Side-chain replacements in an antibody Fv against a DUF3349 protein

The binder covers a mostly helical surface of a DUF3349 domain-containing protein from Micromonospora, where acidic and basic side chains lie beside aromatic and small nonpolar ones. The binder is an antibody Fv with a heavy chain (HC) and a light chain (LC). All structures and changes in binding described here are computed predictions, not laboratory measurements.

Target sequence: MLPSHLIRELETLRRAYPDGVPGEDYLPLLVVLWPDFSDRNLAAVVAELTQGHPVDVNHDATAAVAGRRRPPASDVERVRERLASAGYVVDDGETHE

Starting design: VH: QVQLVQSGAEVKKPGASVKVSCKASGYTFDDAYIHWVRQAPGQGLEWMGYIKPRYGLVKYNEKFRGKATMTSDTSASTAYMELSSLRSDDTAVYYCARDDYFDDYLEYWGQGTTVTVSS VL: DIVMTQSPSTLSASVGDRVTITCKASQDIYDELAWYQQKPGKAPKLLISDASTLQSGVPSRFSGSGSGTEFTLTISSLQPDDFATYFCQQYYKRTDTFGQGTKLEIK

Predicted structure:
């Protein structure tokens, strides 16, 4: 069950992936999102998106970012562009934004 | 009993480096994250980053990227934080703290390590 | 970055007083906020997580409330052991940030 404070983020991700997240996009998606969320919030939102479990999502994200299962840079950029096209905006908490 | 024991106080000259240790006990070291927090004299707490020992993954507060290096040694149940190119404004108490997985707040803290940088 | 602002910076109070400390976030952090107590020369001690969840072993005179951008820590009847500095911390974003602290002093 997704915490209510992540609903807007989930709606944007569902706009990017209306038919679900393809297998080749899963790890790249985690890499793109990793800087924007806490570990608990990334795990929660992606688990809801993928009908997965937060613990598994966190393991996958950490392995992808740490380099053990790092996806190709081209796949990461393709997914970043897909999210941007769906209205995903990077929110890093910077005050100048 | 979860316990974090840090290395002793350090006095350094500008330009030197220092490596602070944080030895953990009472839990499986790879099952939690270690954060580093600094407190300059008379000032508040400042988050520096964390390490996930199982993966060797580090997230830095960007203010400290290039200044701090966080590592760990699972066989010794110890996390390390090294500061390079020390300046007088690096004088502070440095804490390690344990993040219980999925909680993201800091329940267990080391006693702190005072680092003094003076010419 | 999310900026956490505490008020007041210093609070003078007497034993038995009800005290309230406020923490404001520069953006919505929902309930992802913790409160810590720190005594001179000691590490911080976690009091409250997720805005209102009292940690094991913390006296029930401590309570937390709030959501969104404004949060309060309340001590219902101040005891001598409670004179300390209090910090809030957000963990909604990956870069955790602390408030600047509120020093609670004996009047």
């Amino acid at each position: 069950m997704l915490p209510s404070h992540l609903i807007r983020e989930l709606e944007t991700l569902r706009r990017a992936y209306p038919d679900g997240v393809p297998g080749e996009d899963y790890l790249p998606l985690l890499v793109v999102l990793w800087p924007d969320f806490s570990d608990r919030n990334l795990a929660a939102v992606v688990a809801e998106l993928t009908q997965g479990h937060p613990v598994d999502v966190n393991h996958d994200a950490t392995a992808a970012v740490a380099g053990r299962r790092r996806p190709p840079a081209s796949d990461v950029e393709r997914v970043r562009e897909r999210l941007a096209s769906a209205g995903y905006v990077v929110d890093d908490g910077e005050t100048h934004e | 009993q979860v316990q974090l024991v840090q290395s002793g106080a350090e006095v350094k000259k500008p330009g030197a480096s220092v490596k602070v240790s944080c030895k953990a006990s009472g839990y499986t070291f790879d099952d939690a994250y270690i954060h580093w927090v600094r407190q300059a004299p008379g000032q508040g707490l400042e988050w520096m980053g964390y390490i996930k020992p199982r993966y060797g993954l580090v997230k830095y507060n960007e203010k400290f990227r290039g200044k701090a290096t966080m590592t760990s040694d699972t066989s010794a149940s110890t996390a390390y934080m090294e500061l390079s190119s020390l300046r007088s404004d690096d004088t502070a108490v440095y804490y390690c703290a344990r993040d219980d997985y999925f909680d993201d707040y800091l329940e267990y803290w080391g006693q702190g390590t005072t680092v003094t940088v003076s010419s | 970055d999310i900026v956490m602002t505490q008020s007041p910076s210093t609070l003078s109070a007497s034993v038995g007083d009800r005290v309230t400390i406020t923490c404001k976030a520069s953006q919505d952090i929902y309930d992802e906020l913790a409160w810590y107590q720190q005594k001179p020369g000691k590490a911080p001690k976690l009091l409250i997580s997720d805005a209102s969840t009292l940690q094991s072993g913390v006296p029930s005179r401590f309570s937390g409330s709030g959501s969104g951008t404004e949060f309060t820590l309340t001590i219902s009847s101040l005891q001598p052991d409670d004179f300390a500095t209090y910090f809030c911390q957000q963990y909604y974003k990956r870069t955790d940030t602390f408030g600047q602290g509120t020093k609670l002093e004996i009047k």

Numbering is sequential along each chain and follows no antibody scheme. Binder residues carry the prefix HC or LC, and unprefixed residues belong to the target.

As a result of HC D104Y, in CDR-H3, predicted affinity is neither gained nor lost. The aspartate only grazes target S38, D39 and R40, whereas the tyrosine rests against D39 and hydrogen-bonds to it, including to its backbone. These added contacts bring no clear benefit, and the starting design stays.

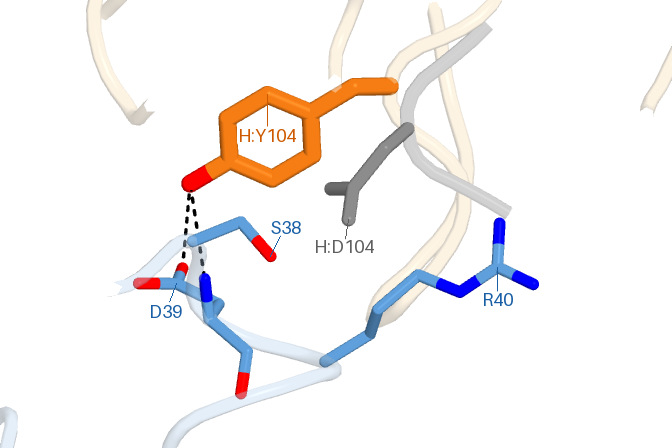
HC D104Y beside target S38, D39 and R40, with the old side chain in gray, the new one in orange and target residues in blue. Each close-up shows one of several predicted models, with close polar atoms joined by dashes; only those that persist from model to model count as bonds in the text.

The modelled interface after HC Y50W, in CDR-H2, is plausibly as stable as before. Tryptophan trades the tyrosine's hydrogen bond to D39 for packing against W34 and D39. HC K52 loses its salt bridge to D39 but gains a hydrogen bond to N58, and HC Y55 reaches R68. Gains and losses may cancel, and the replacement is not kept.

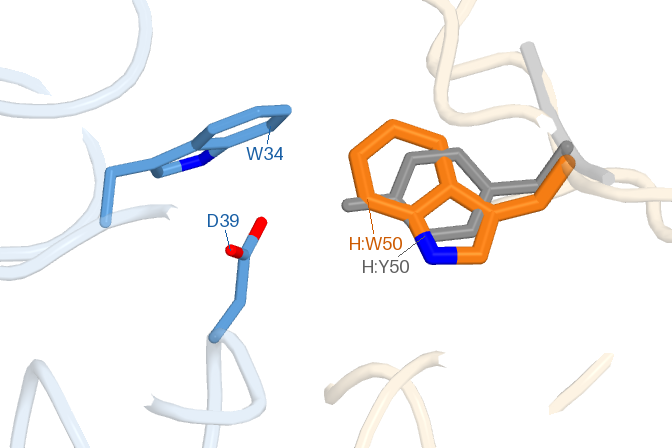
HC Y50W with target W34 and D39.

Variant HC D104E is predicted to behave as a binder equivalent to the starting design. The longer side chain lies against R40 and hydrogen-bonds to the D39 backbone, but also brings its negative charge near that of D39. Repulsion may offset the closer fit, and the aspartate remains.

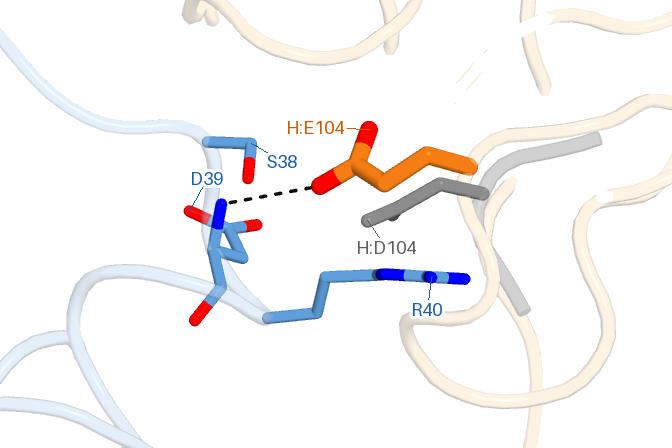
HC D104E with target S38, D39 and R40.

For HC Y101T with LC Y91E, the computed verdict is a loss. The original tyrosines make only marginal contact, the first from CDR-H3 with V55 and H59, the second from CDR-L3 with S38 and R40. The variant cannot be placed reliably on the target, so its contacts are unknown and neither replacement can be blamed alone. Both are dropped.

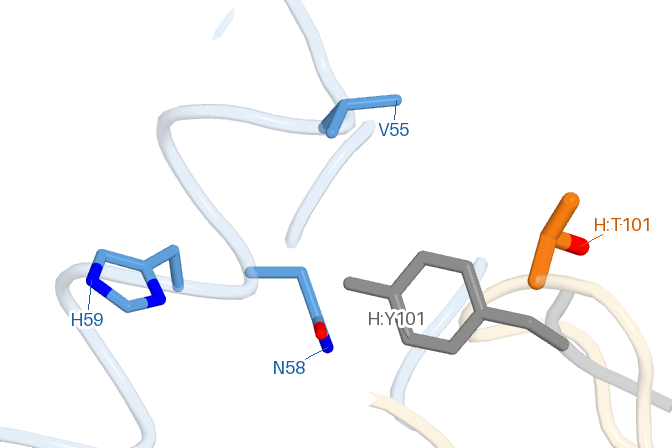
HC Y101T with target V55, N58 and H59.

The HC Y101W variant is expected to bind about as tightly as the starting design. The larger ring settles against N58 and H59, where tyrosine merely brushes V55 and H59. The extra packing appears to add little, and the tyrosine stays.

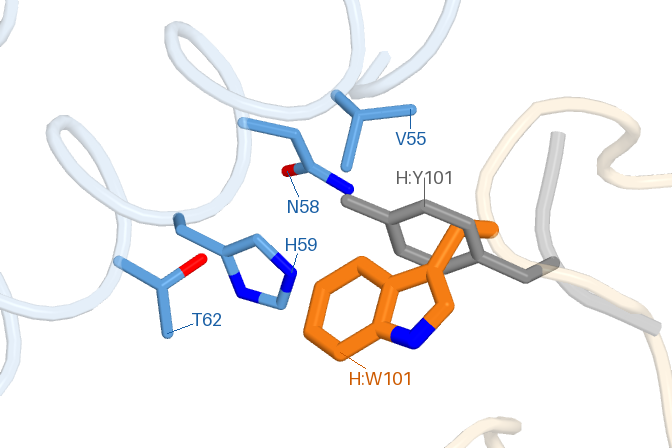
HC Y101W with target V55, N58, H59 and T62.

HC Y33K, in CDR-H1, is predicted to leave the binder better able to bind the target. The tyrosine's hydrogen bond to N58 gives way to a salt bridge between the lysine and D39. HC K52 takes over hydrogen bonding to N58, HC Y55 meets R68, and HC D103 forms a salt bridge with R40. The gain plausibly comes from giving acidic D39 another positive partner while N58 stays engaged. This variant becomes the best design so far.

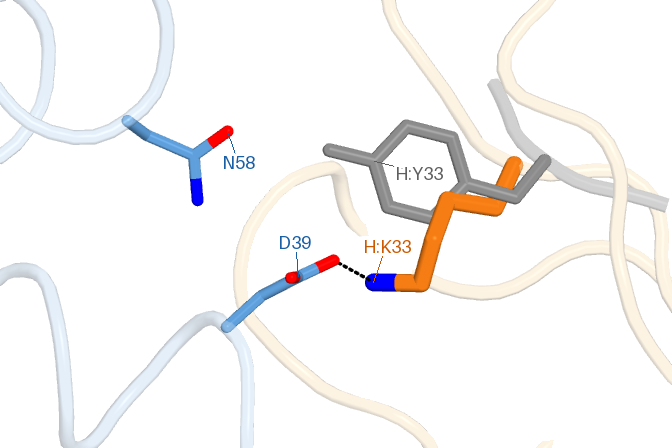
HC Y33K with target D39 and N58.

As a result of HC K52H and HC Y55I, both in CDR-H2, a large amount of predicted affinity is lost. Histidine still lies against T62 but lacks the lysine's salt bridge to D39 and hydrogen bonds to N58 and T62. Isoleucine touches T62 and A66, giving up the tyrosine's hydrogen bond to H59 and its packing with A63 and R68. The shorter, largely uncharged side chains probably cost too many polar contacts, though their separate shares are unknown. Neither is kept.

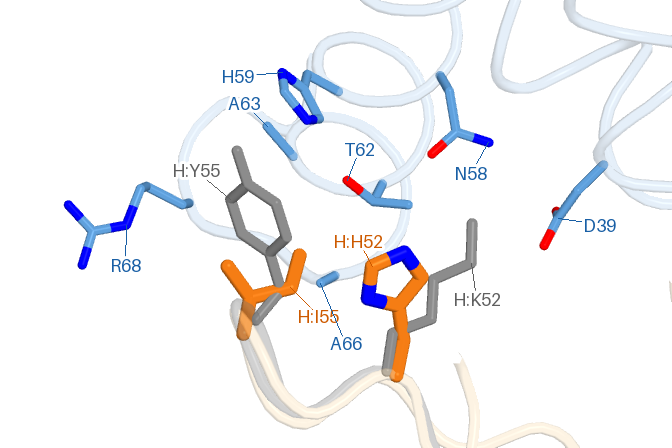
HC K52H and HC Y55I with target D39, N58, H59, T62, A63, A66 and R68.

After HC Y50F, the computed interface is plausibly as stable as that of the best design so far. In this background the tyrosine only skims W34 and D39, and phenylalanine makes no lasting contact. LC K93 also loses its hydrogen bond to the D36 backbone. The hydroxyl seems dispensable, but the replacement is not carried forward.

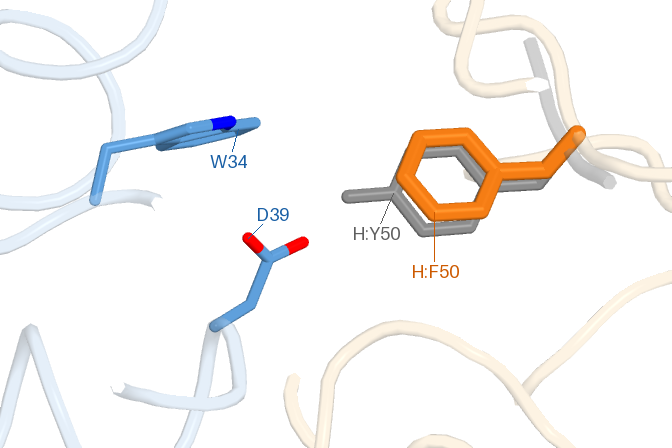
HC Y50F with target W34 and D39.

Variant LC Y91A behaves in the prediction as an improved binder. Tyrosine makes glancing contact with S38 and R40, and alanine with S38 alone, so the contacts do not explain the gain. Removing a bulky ring might let the neighboring loops settle more easily. LC Y91A joins HC Y33K in the best design so far.

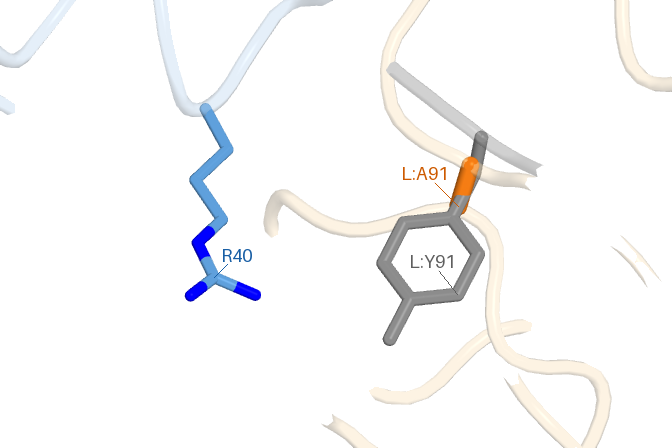
LC Y91A with target R40.

For LC R94K, in CDR-L3, the predicted verdict is a loss. Lysine retains the arginine's salt bridge to D39, its hydrogen bonds to the W34 and F37 backbones and its packing against W34. Contact with S38 disappears, while HC Y50 gains a hydrogen bond to D39. Such small differences do not clearly account for the result. The arginine stays.

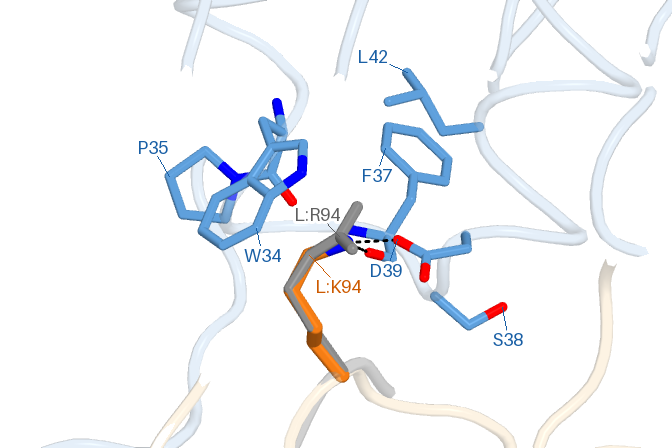
LC R94K with target W34, F37, S38 and D39.

The variant with HC D103R and LC Y30N is modelled to bind more tightly than the best design so far. In CDR-L1, asparagine keeps the tyrosine's packing against H5 and adds a hydrogen bond to it. In CDR-H3, the aspartate by now scarcely reaches R40, whereas arginine lies against it despite their like charges. LC R94 also gains packing with F37. Arginine side chains can stack, which may soften the repulsion, but either replacement could be responsible for the gain. Both are carried forward.

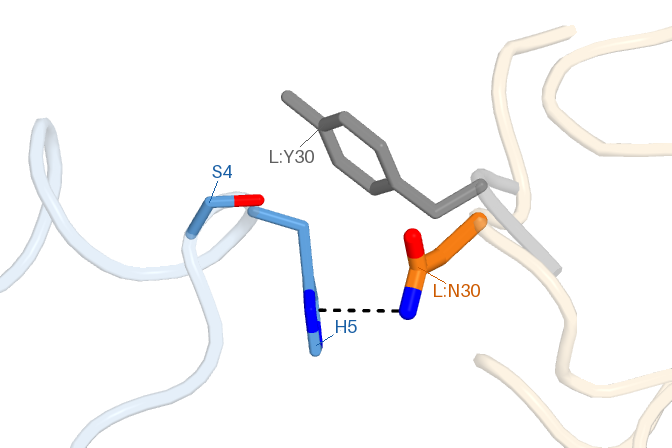
LC Y30N with target S4 and H5.

LC R94M is expected to leave the binder less able to bind the target. Methionine holds no stable contact, forfeiting the arginine's salt bridge, hydrogen bonds and packing along the stretch from W34 to D39. LC K93 also releases the D36 backbone, while HC L57 gains contact with T62 and HC F102 with R40. A nonpolar side chain may be a poor match for these polar groups, and it is not kept.

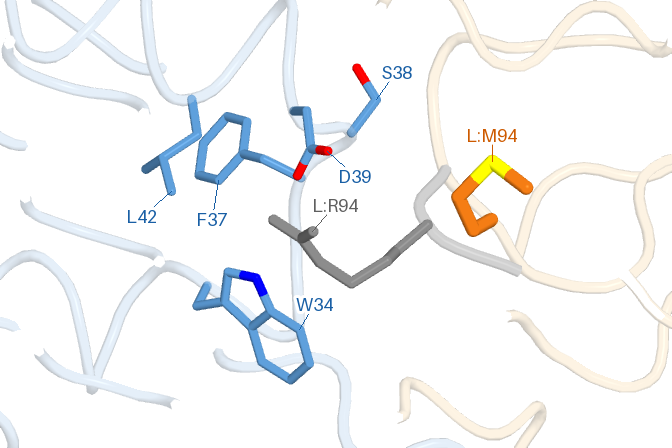
LC R94M with target W34, F37, S38, D39 and L42.

With HC F102L, in CDR-H3, computed affinity neither rises nor falls appreciably. Phenylalanine sits against V55 and N58, whereas leucine lies against D39, R40 and N58 and forms a backbone-to-backbone hydrogen bond with R40. HC K52 gains a hydrogen bond to N58, and HC L57 meets T62. One packing arrangement apparently substitutes for the other, and the phenylalanine remains.

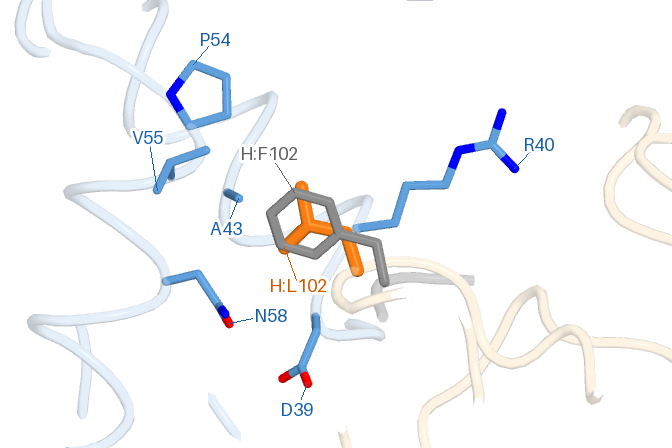
HC F102L with target D39, R40, V55 and N58.

The predicted interface after LC R94S is plausibly as stable as before. Serine gives up most of the arginine's contacts, including the salt bridge, but touches F37 and hydrogen-bonds to the P35 backbone. Hydrogen bonds appear from HC Y50 to D39 and from HC K59 to the W34 backbone, while that from LC K93 to D36 is lost. This rearrangement may compensate, suggesting that positive charge is not essential here. The replacement is not adopted.

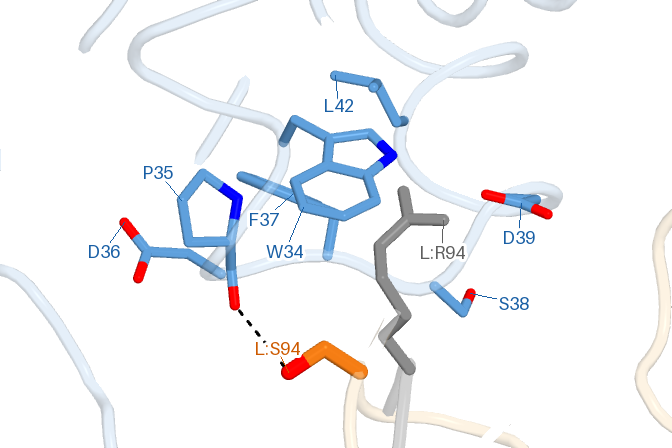
LC R94S with target W34, P35, D36, F37 and D39.

The variant combining LC E32W and LC Y92S behaves as a compromised binder in the prediction. In CDR-L1, tryptophan lies against R40 and N41 but lacks the glutamate's hydrogen bonds to H5 and N41. In CDR-L3, serine keeps the backbone hydrogen bond to N41 but loses the ring's contact with H5. HC Y55 also leaves A63 and R68, and LC K93 leaves D36. New hydrogen bonds from HC Y50 and HC K59 seem not to make up the difference. The two effects cannot be separated, and both replacements are dropped.

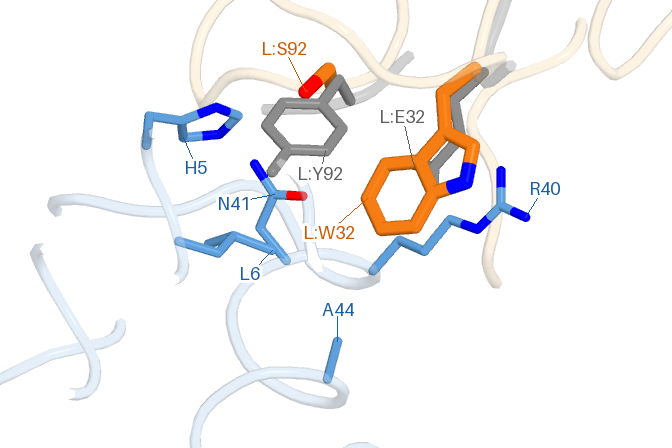
LC E32W and LC Y92S with target H5, R40 and N41, the old binder superimposed on the new pose.

The best design overall carries HC Y33K, HC D103R, LC Y30N and LC Y91A. It is predicted to bind far better than the starting design, and its interface is modelled with confidence.

Final design: VH: QVQLVQSGAEVKKPGASVKVSCKASGYTFDDAKIHWVRQAPGQGLEWMGYIKPRYGLVKYNEKFRGKATMTSDTSASTAYMELSSLRSDDTAVYYCARDDYFRDYLEYWGQGTTVTVSS VL: DIVMTQSPSTLSASVGDRVTITCKASQDINDELAWYQQKPGKAPKLLISDASTLQSGVPSRFSGSGSGTEFTLTISSLQPDDFATYFCQQAYKRTDTFGQGTKLEIK

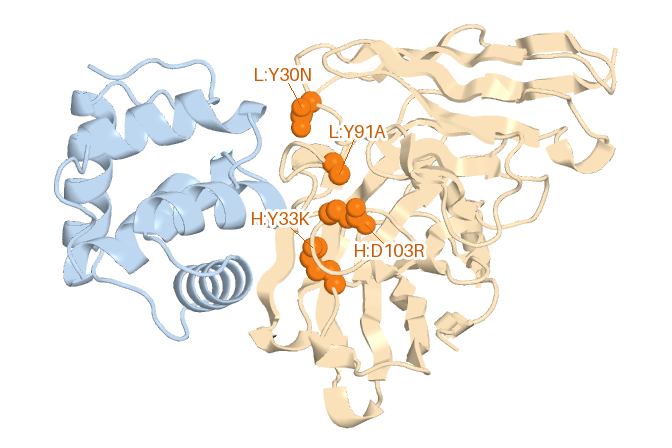
The whole final complex, with the target in pale blue, the binder in pale orange and side chains that differ from the start as orange spheres.

The predictions favor a binder that surrounds target D39 with positive charge, supplied here by HC K33, HC K52 and LC R94. Along the target stretch from V55 to R68 they favor aromatic or aliphatic packing, from HC Y55, HC L57 and either phenylalanine or leucine at HC 102, supported by hydrogen bonds to H59 and T62. Around H5 and N41 they favor hydrogen-bonding side chains at LC 30 and LC 32 beside the ring of LC Y92. Target R40 pairs with LC D50 and tolerates an arginine at HC 103, while a small side chain suits LC 91.

The predictions disfavor lysine or methionine at LC 94, although serine is tolerated there. They also disfavor the pairs HC Y101T with LC Y91E, LC E32W with LC Y92S and, most strongly, HC K52H with HC Y55I. Larger side chains at HC 50, HC 101 and HC 104 bring no predicted benefit, so the favored design keeps its polar contacts intact and adds no bulk at these positions.